The binding site on desulfoferrodoxin from Clostridiaceae posed a mixed chemical problem. It consisted mostly of loops, in which exposed backbone and acidic side chains lay beside aromatic and aliphatic groups. A binder had to cover the greasy patches while supplying hydrogen bonds to the polar atoms between them.

Target sequence: MFHNETSLIINLYILVCSKFKKIKGVIFMAEKNEIYKCNKCGIEVEILHKGDGVLTCCEKPMVLKSSFDGEGVAQEHIPKIEDLGNKVKVVVGAVRHPMTDTHHIEWIEIITGDGVCRKNLKVDSEPEVEFNFNRDEIVILREYCNIHGLWEINL

Starting nanobody (VHH) sequence: QVQLQESGGGLVQAGGSLRLSCAGSGRISSNSISAWFRQAPGKEREFVSSIYSDGSDPVYRDSVKGRFTIARDNAANAVYLQMNSLKPEDTAVYYCAAYDFDTSQPYWGQGTQVTVSS

The two are predicted to dock like this:
Amino acid sequence: MFHNETSLIINLYILVCSKFKKIKGVIFMAEKNEIYKCNKCGIEVEILHKGDGVLTCCEKPMVLKSSFDGEGVAQEHIPKIEDLGNKVKVVVGAVRHPMTDTHHIEWIEIITGDGVCRKNLKVDSEPEVEFNFNRDEIVILREYCNIHGLWEINL
Amino acid sequence: QVQLQESGGGLVQAGGSLRLSCAGSGRISSNSISAWFRQAPGKEREFVSSIYSDGSDPVYRDSVKGRFTIARDNAANAVYLQMNSLKPEDTAVYYCAAYDFDTSQPYWGQGTQVTVSS
């Protein structure tokens, strides 16, 4: 199991540019729709246009948020999507996620081929929203927990 | 540099028990989760169990509930999977994983073989 140690040799062009450069702290291309957060002050940004810079806040590089791709881990974060025909209902998650003041889902977002739609959630509401899109238009479904960060699935 | 190392795998007869250990080195945030996955030959890797770093909210795949127990020992920086009443269907390579919610960094061990003979 030494794929990670030999990733420079295997699939160098794509994986090395996006992941290997990130690990070493070298300037990486920030890609459209990526979420970055400052762990000191809490400012969070979404990338609208790709670029070759290093985002910094509070004198430190911002942290690229991503989800763990271990299917089944943290069941309360695994979003579920229900096809209602002309719209979809998204529920977070397979086990209901808390919506308390200190631990809640901040927003749920869908990414389509030509756009992004995000709905903010309020503390004490249900961790669910509806979007007026057909199920087949949605490419990525993601949610953000104030404690456990970004979670996404490719549809 | 975070590294995870599994141990405790081996060959066991059906109905037997094994205890897998995952020792971690390096720094992972206290805001993290640990998990066990397994992969049988010709099948996709599948979730087995998870536990937050503070020992809360253990979760189990339905097929192992009541037979497997996950536990964390923070003093030893280790995660364990106690596997009882083993079945041939549990035969797989078992992988330890961890995810640091502050840095969004996943970590994977190299895997340990568990073989359950009928």

Residues are numbered sequentially along each chain, not by an antibody scheme. All structures and binding effects below, however plausible, were computed rather than measured.

In the starting model, the binder's CDR3 ran along target K65 to F68 and reached target N39, H148 and W151. Framework residues F37 and F47, with I33 of CDR1, covered target V73, while CDR2 faced target E76. Each step changed the best design so far, called the incumbent, and was compared with it.

## Step 1: positions 57 and 99

With D57->S + Y99->H, predicted binding to the target rose sharply. In CDR2, D57 had placed a negative charge close to target E76, whereas the neutral serine made no lasting contact. In CDR3, H99 kept the tyrosine's hydrogen bond to the backbone of target S66 and its packing against target F68. Binder A97 also came to rest on that ring.

Relief of charge repulsion was a plausible explanation, as was a better fit of the smaller ring at 99, but the two changes were not separated. Both were carried forward in the new incumbent.

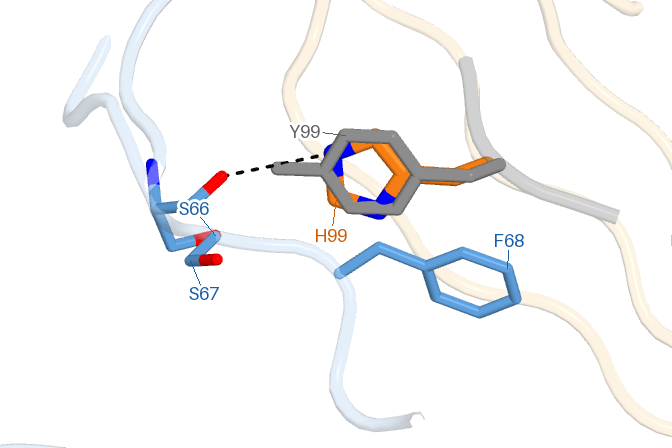
Y99->H is shown with the old side chain in gray, the new one in orange, and target S66, S67 and F68 in blue. In every panel, a dashed line is a polar contact in that particular model; the description keeps to bonds found in a majority of the models.

## Step 2: positions 33 and 104

The next change, I33->W + S104->N, was predicted to hurt binding severely. In the incumbent, I33 lay against target F68 and V73, and S104 of CDR3 hydrogen-bonded to the backbone of target L64 and S66 while touching K65. The variant could not be placed reliably on the target. Both replacements were larger and may have crowded the interface, although neither could be blamed individually.

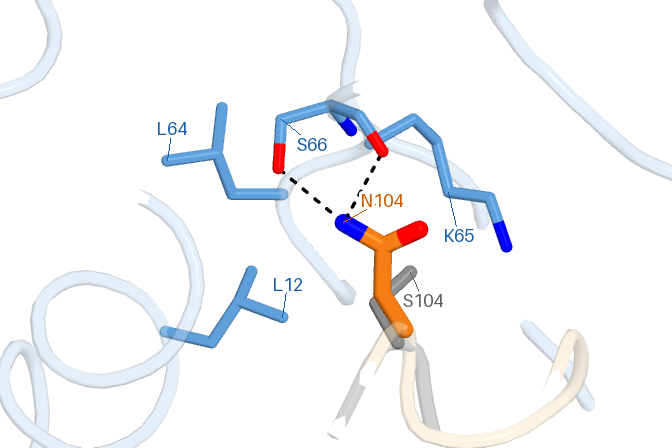
S104->N is shown with target L12, L64, K65 and S66.

## Step 3: positions 33 and 101

Once I33->L + F101->Y was introduced, the modelled interaction weakened greatly, and no dependable binding arrangement emerged. F101 of CDR3 had packed against target H148 and W151, with its backbone hydrogen-bonded to target K65. Tyrosine added a hydroxyl to that ring, and leucine moved the branch point of the side chain facing target F68 and V73. Conservative as they looked, at least one of these changes appeared to be poorly accommodated.

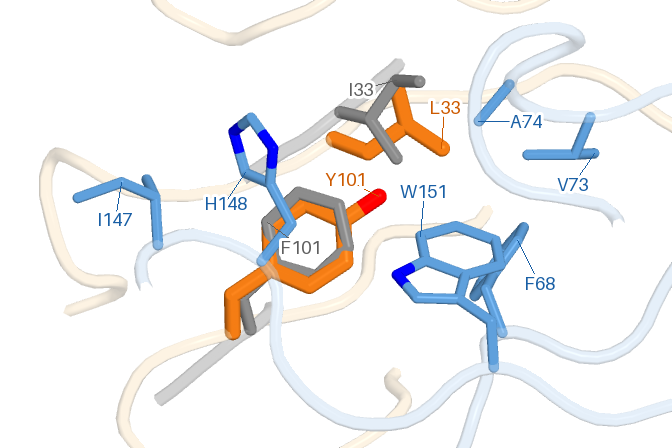
F101->Y + I33->L is shown with target F68, V73, A74, I147, H148 and W151.

## Step 4: positions 57 and 99

Judged against the incumbent, the S57->A + H99->G variant had a much looser predicted hold, and its position on the target was uncertain. S57 had no persistent contact to lose. Glycine, however, removed the ring that had served target S66 and F68, and it would be expected to make CDR3 more flexible. Position 99 was therefore the likelier cause, though it was not tested alone.

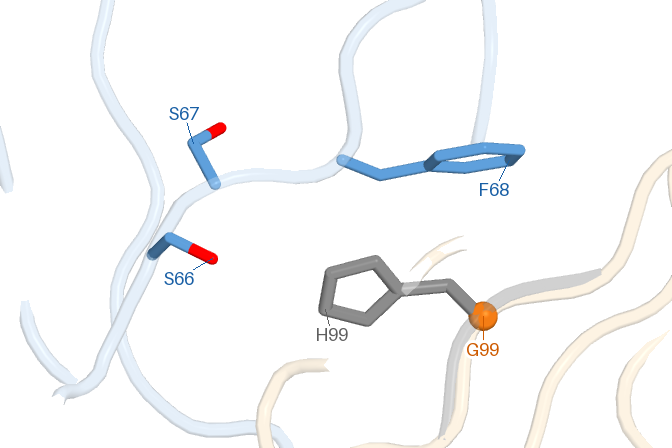
H99->G is shown with target S66, S67 and F68, the variant laid onto the earlier design's pose.

## Step 5: position 106

After P106->N, the complex was predicted to form more readily. This CDR3 proline had touched target F68 in the starting design but had no stable contact in the incumbent. Asparagine packed against target F68 and D69 and hydrogen-bonded to D69. Binder H99 gained contact with target S67, while S104 lost a hydrogen bond from its own backbone to target S66.

An amide can donate hydrogen bonds to an acidic residue, which proline cannot, and this probably contributed to the gain. The variant became the incumbent, carrying S57, H99 and N106.

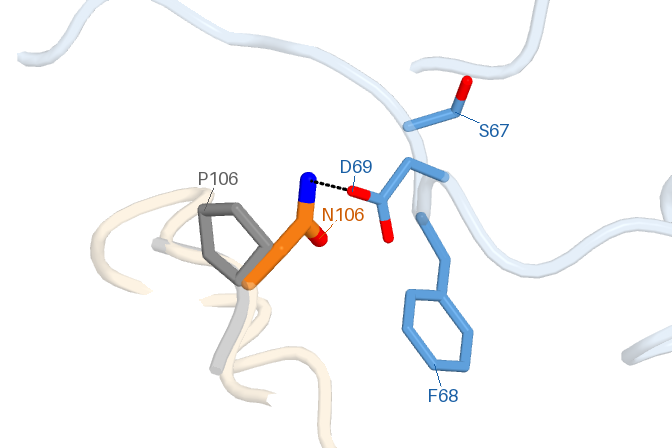
P106->N is shown with target S67, F68 and D69.

## Step 6: positions 99 and 102

With H99->Y + D102->L, computed binding fell steeply. The restored tyrosine reproduced the histidine's contacts with target S66, S67 and F68. L102 in CDR3 kept the backbone hydrogen bond to target N39 and added packing against it. Nearby, binder N106 gained a bond to the backbone of target D69, but I33 lost target F68, and S104 lost its bond to target L64 and its packing on S66.

Contacts at the changed positions did not explain the decline. The larger ring may have displaced its neighbours, or leucine may have suited a polar setting poorly.

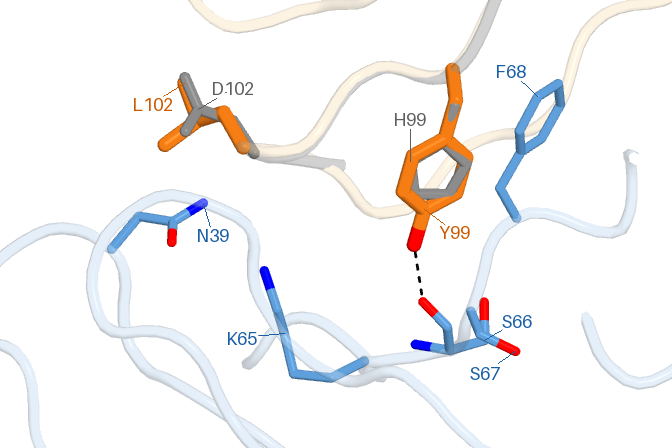
H99->Y + D102->L is shown with target N39, K65, S66, S67 and F68.

## Step 7: position 101

The single change F101->I was predicted to harm binding substantially. Isoleucine retained the backbone bond to target K65 and the contact with H148 but no longer reached W151. Binder I33 took up contact with W151 and gave up target F68, and N106 lost its bond to target D69. New contacts from binder F37 to target F68 and from Y52 to target H77 did not compensate. Hydrophobicity alone seemed insufficient here, presumably because a short, branched side chain could not span both target rings as the flat phenyl group had.

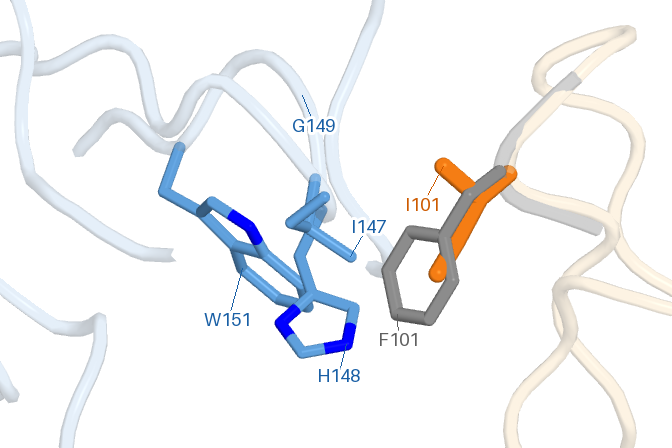
F101->I is shown with target I147, H148, G149 and W151.

## Step 8: position 101

When F101->T was introduced, the predicted interaction became far weaker. Threonine touched target W151 but lost H148 and the backbone bond to K65, and the binder shifted on the target. In CDR1, N31 lost its bond to the backbone of target I147, and I33 left target F68 and V73 for A74. New contacts also formed with target Q75 and H77. Together with the isoleucine result, this suggested that bridging H148 and W151 helped to hold the whole binder in register.

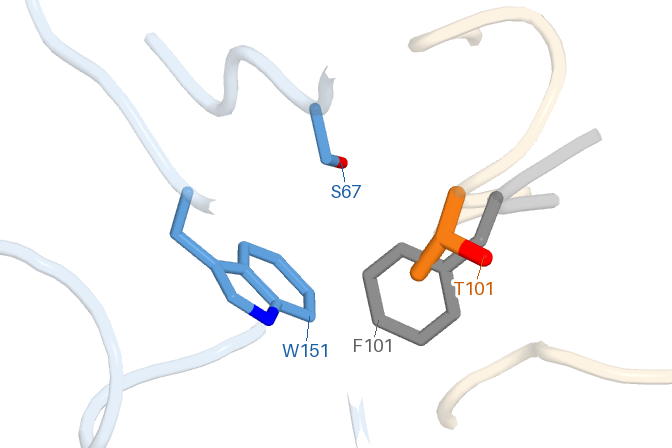
F101->T is shown with target S67 and W151, the old binder laid onto the new pose.

## Step 9: positions 52 and 104

Relative to the incumbent, Y52->N + S104->R gave a much poorer modelled grip, with no trustworthy placement of the binder. Y52 of CDR2 had hydrogen-bonded to target E76 and packed against H148, and asparagine was probably too short to do both. Arginine put a long, positive side chain where serine had fitted against the target backbone beside K65. Either change could have accounted for the result.

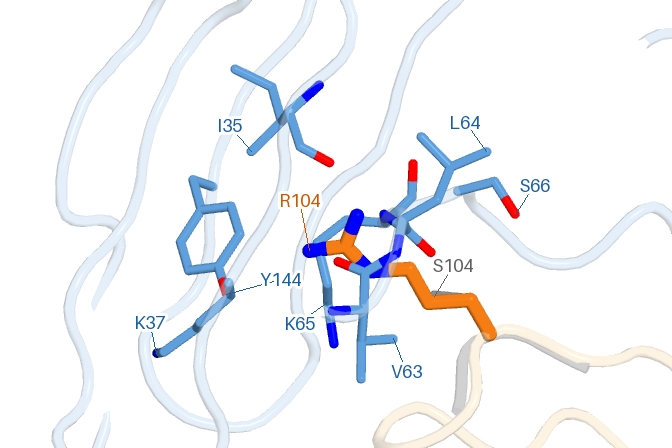
S104->R is shown with target I35, K37, V63, L64, K65, S66 and Y144, the variant laid onto the earlier design's pose.

## Step 10: position 52

With Y52->F, the complex was expected to form much less readily. Phenylalanine still packed against target H148 and also touched A74, but without the hydroxyl it could not bond to E76. Binder S57 bonded to E76 instead, and A35 and F37 gained contact with target F68. Meanwhile, binder F37, S104 and N106 lost packing on target V73, S66 and D69, respectively. Because only a hydroxyl had been removed, its bond to E76 appeared to be an important anchor that S57 could not replace.

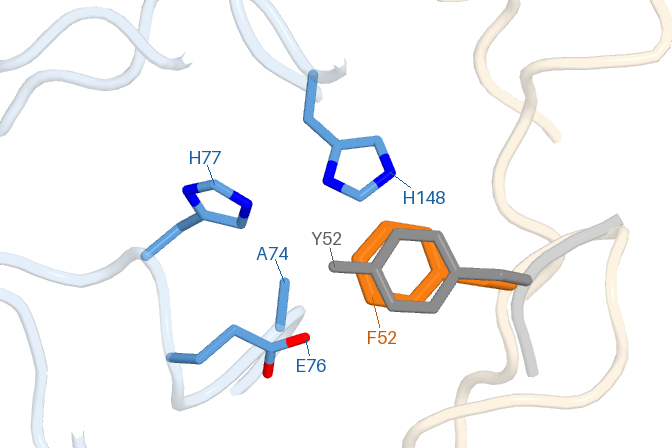
Y52->F is shown with target A74, E76, H77 and H148.

## Step 11: positions 52 and 104

Making Y52->R + S104->D lowered predicted binding drastically and left the binding mode unresolved. In principle, arginine could have paired with target E76, and aspartate with target K65, but the model supported no such benefit. The pair gave up the ring against target H148 and the hydroxyl beside the backbone of target L64 and S66. Opposite charges apparently did not substitute for that fit, although the two effects remained confounded.

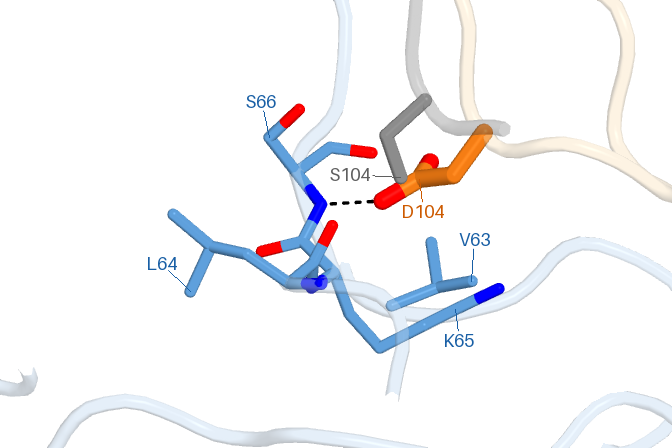
S104->D is shown with target V63, L64, K65 and S66.

## Step 12: position 104

On its own, S104->Q was predicted to impair binding markedly. Glutamine packed against target L64 and K65 and kept a bond to the backbone of S66, but the bond to L64 disappeared. Binder H99 lost its bond to target S66 and its contact with S67, and N106 lost its bond to target D69. Added packing of Y52 on target E76 did not offset these losses.

The longer side chain probably pushed CDR3 away from the target loop. This was consistent with the earlier variants at 104, all of which had also been larger than serine.

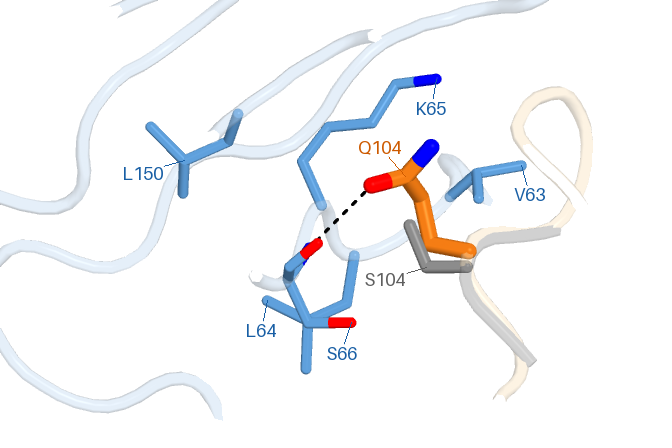
S104->Q is shown with target V63, L64, K65, S66 and L150.

## Step 13: positions 52 and 106

Once Y52->I + N106->T was in place, the computed interaction weakened sharply, and the model settled on no credible complex. Isoleucine lacked both the ring that had met target H148 and the hydroxyl that had bonded to E76. Threonine was shorter than asparagine and may have reached target D69 less well. Since losing the hydroxyl at 52 had already been costly, the result said little about threonine itself.

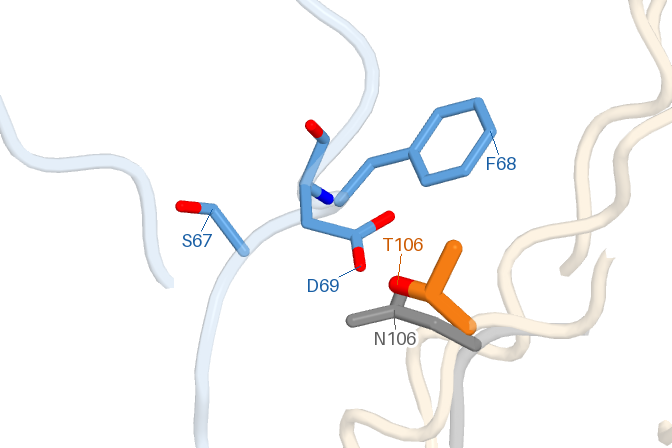
N106->T is shown with target S67, F68 and D69, the variant laid onto the earlier design's pose.

## Step 14: positions 102 and 104

Compared with the incumbent, the D102->S + S104->N variant was predicted to hold the target far more loosely, and its orientation was ill defined. D102 had bonded to target N39 through its backbone, which serine could in principle also have done. Asparagine again enlarged the side chain facing target L64 to S66, making 104 the more plausible cause. A role for the aspartate in shaping CDR3 could not be excluded.

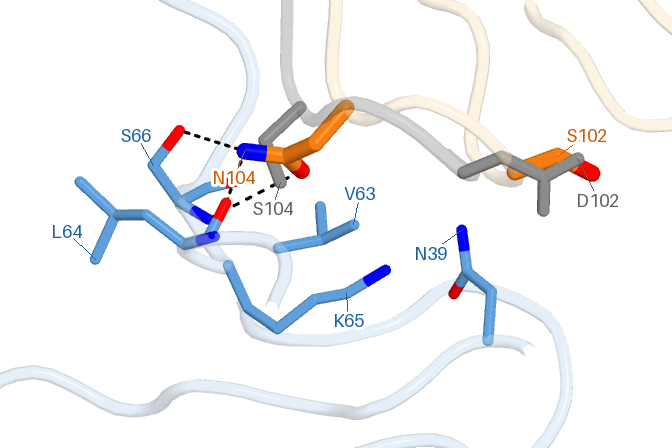
S104->N + D102->S is shown with target N39, V63, L64, K65 and S66.

## Step 15: position 52

After Y52->H, modelled complex formation was far less favorable. Histidine maintained packing against target H148 but made no bond to E76. Binder W108, in the framework, lost its hydrogen bond and packing with target D69, and S104 lost packing on target S66. Binder F37 and V59 gained contact with target F68 and Q75, respectively. As with phenylalanine, a ring alone seemed inadequate, and the imidazole nitrogens probably fell short of the tyrosine hydroxyl's reach.

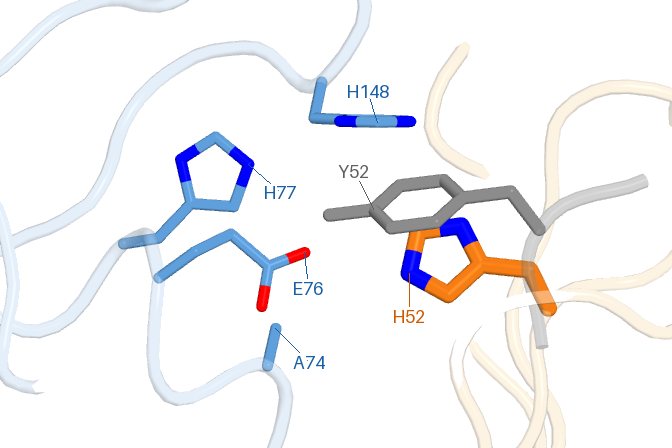
Y52->H is shown with target A74, E76, H77 and H148.

## Final design and requirements of the site

The best design overall was the incumbent from step 5, carrying D57->S + Y99->H + P106->N. It was predicted to bind far better than the starting nanobody, and its interface was modelled with confidence.

Final sequence: QVQLQESGGGLVQAGGSLRLSCAGSGRISSNSISAWFRQAPGKEREFVSSIYSDGSSPVYRDSVKGRFTIARDNAANAVYLQMNSLKPEDTAVYYCAAHDFDTSQNYWGQGTQVTVSS

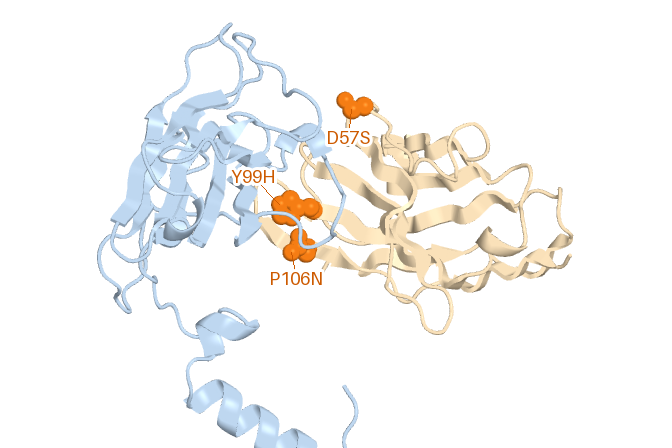
The whole final complex is shown with the target in pale blue, the binder in pale orange, and side chains that differ from the start as orange spheres.

Single changes gave the clearest guidance. The predictions favored tyrosine at binder position 52, with its ring on target H148 and its hydroxyl at E76, and phenylalanine at 101, spanning target H148 and W151. They also favored a small serine at 104, against the backbone of target L64 and S66, and asparagine at 106, bonded to target D69.

Neutral S57 near target E76 and H99 along target S66 to F68 were supported only as a pair, and I33 and D102 were never changed alone. The remaining modelled interface came from binder N31 at target I147 and from A97, F37, F47 and W108 along target F68 to V73, none of which was varied.

The predictions argued against removing the hydroxyl at 52, replacing the ring at 101 with a short, branched side chain, or enlarging 104. More tentatively, they disfavored an acid beside target E76. Overall, they favored side chains of the right reach and shape over added bulk or charge.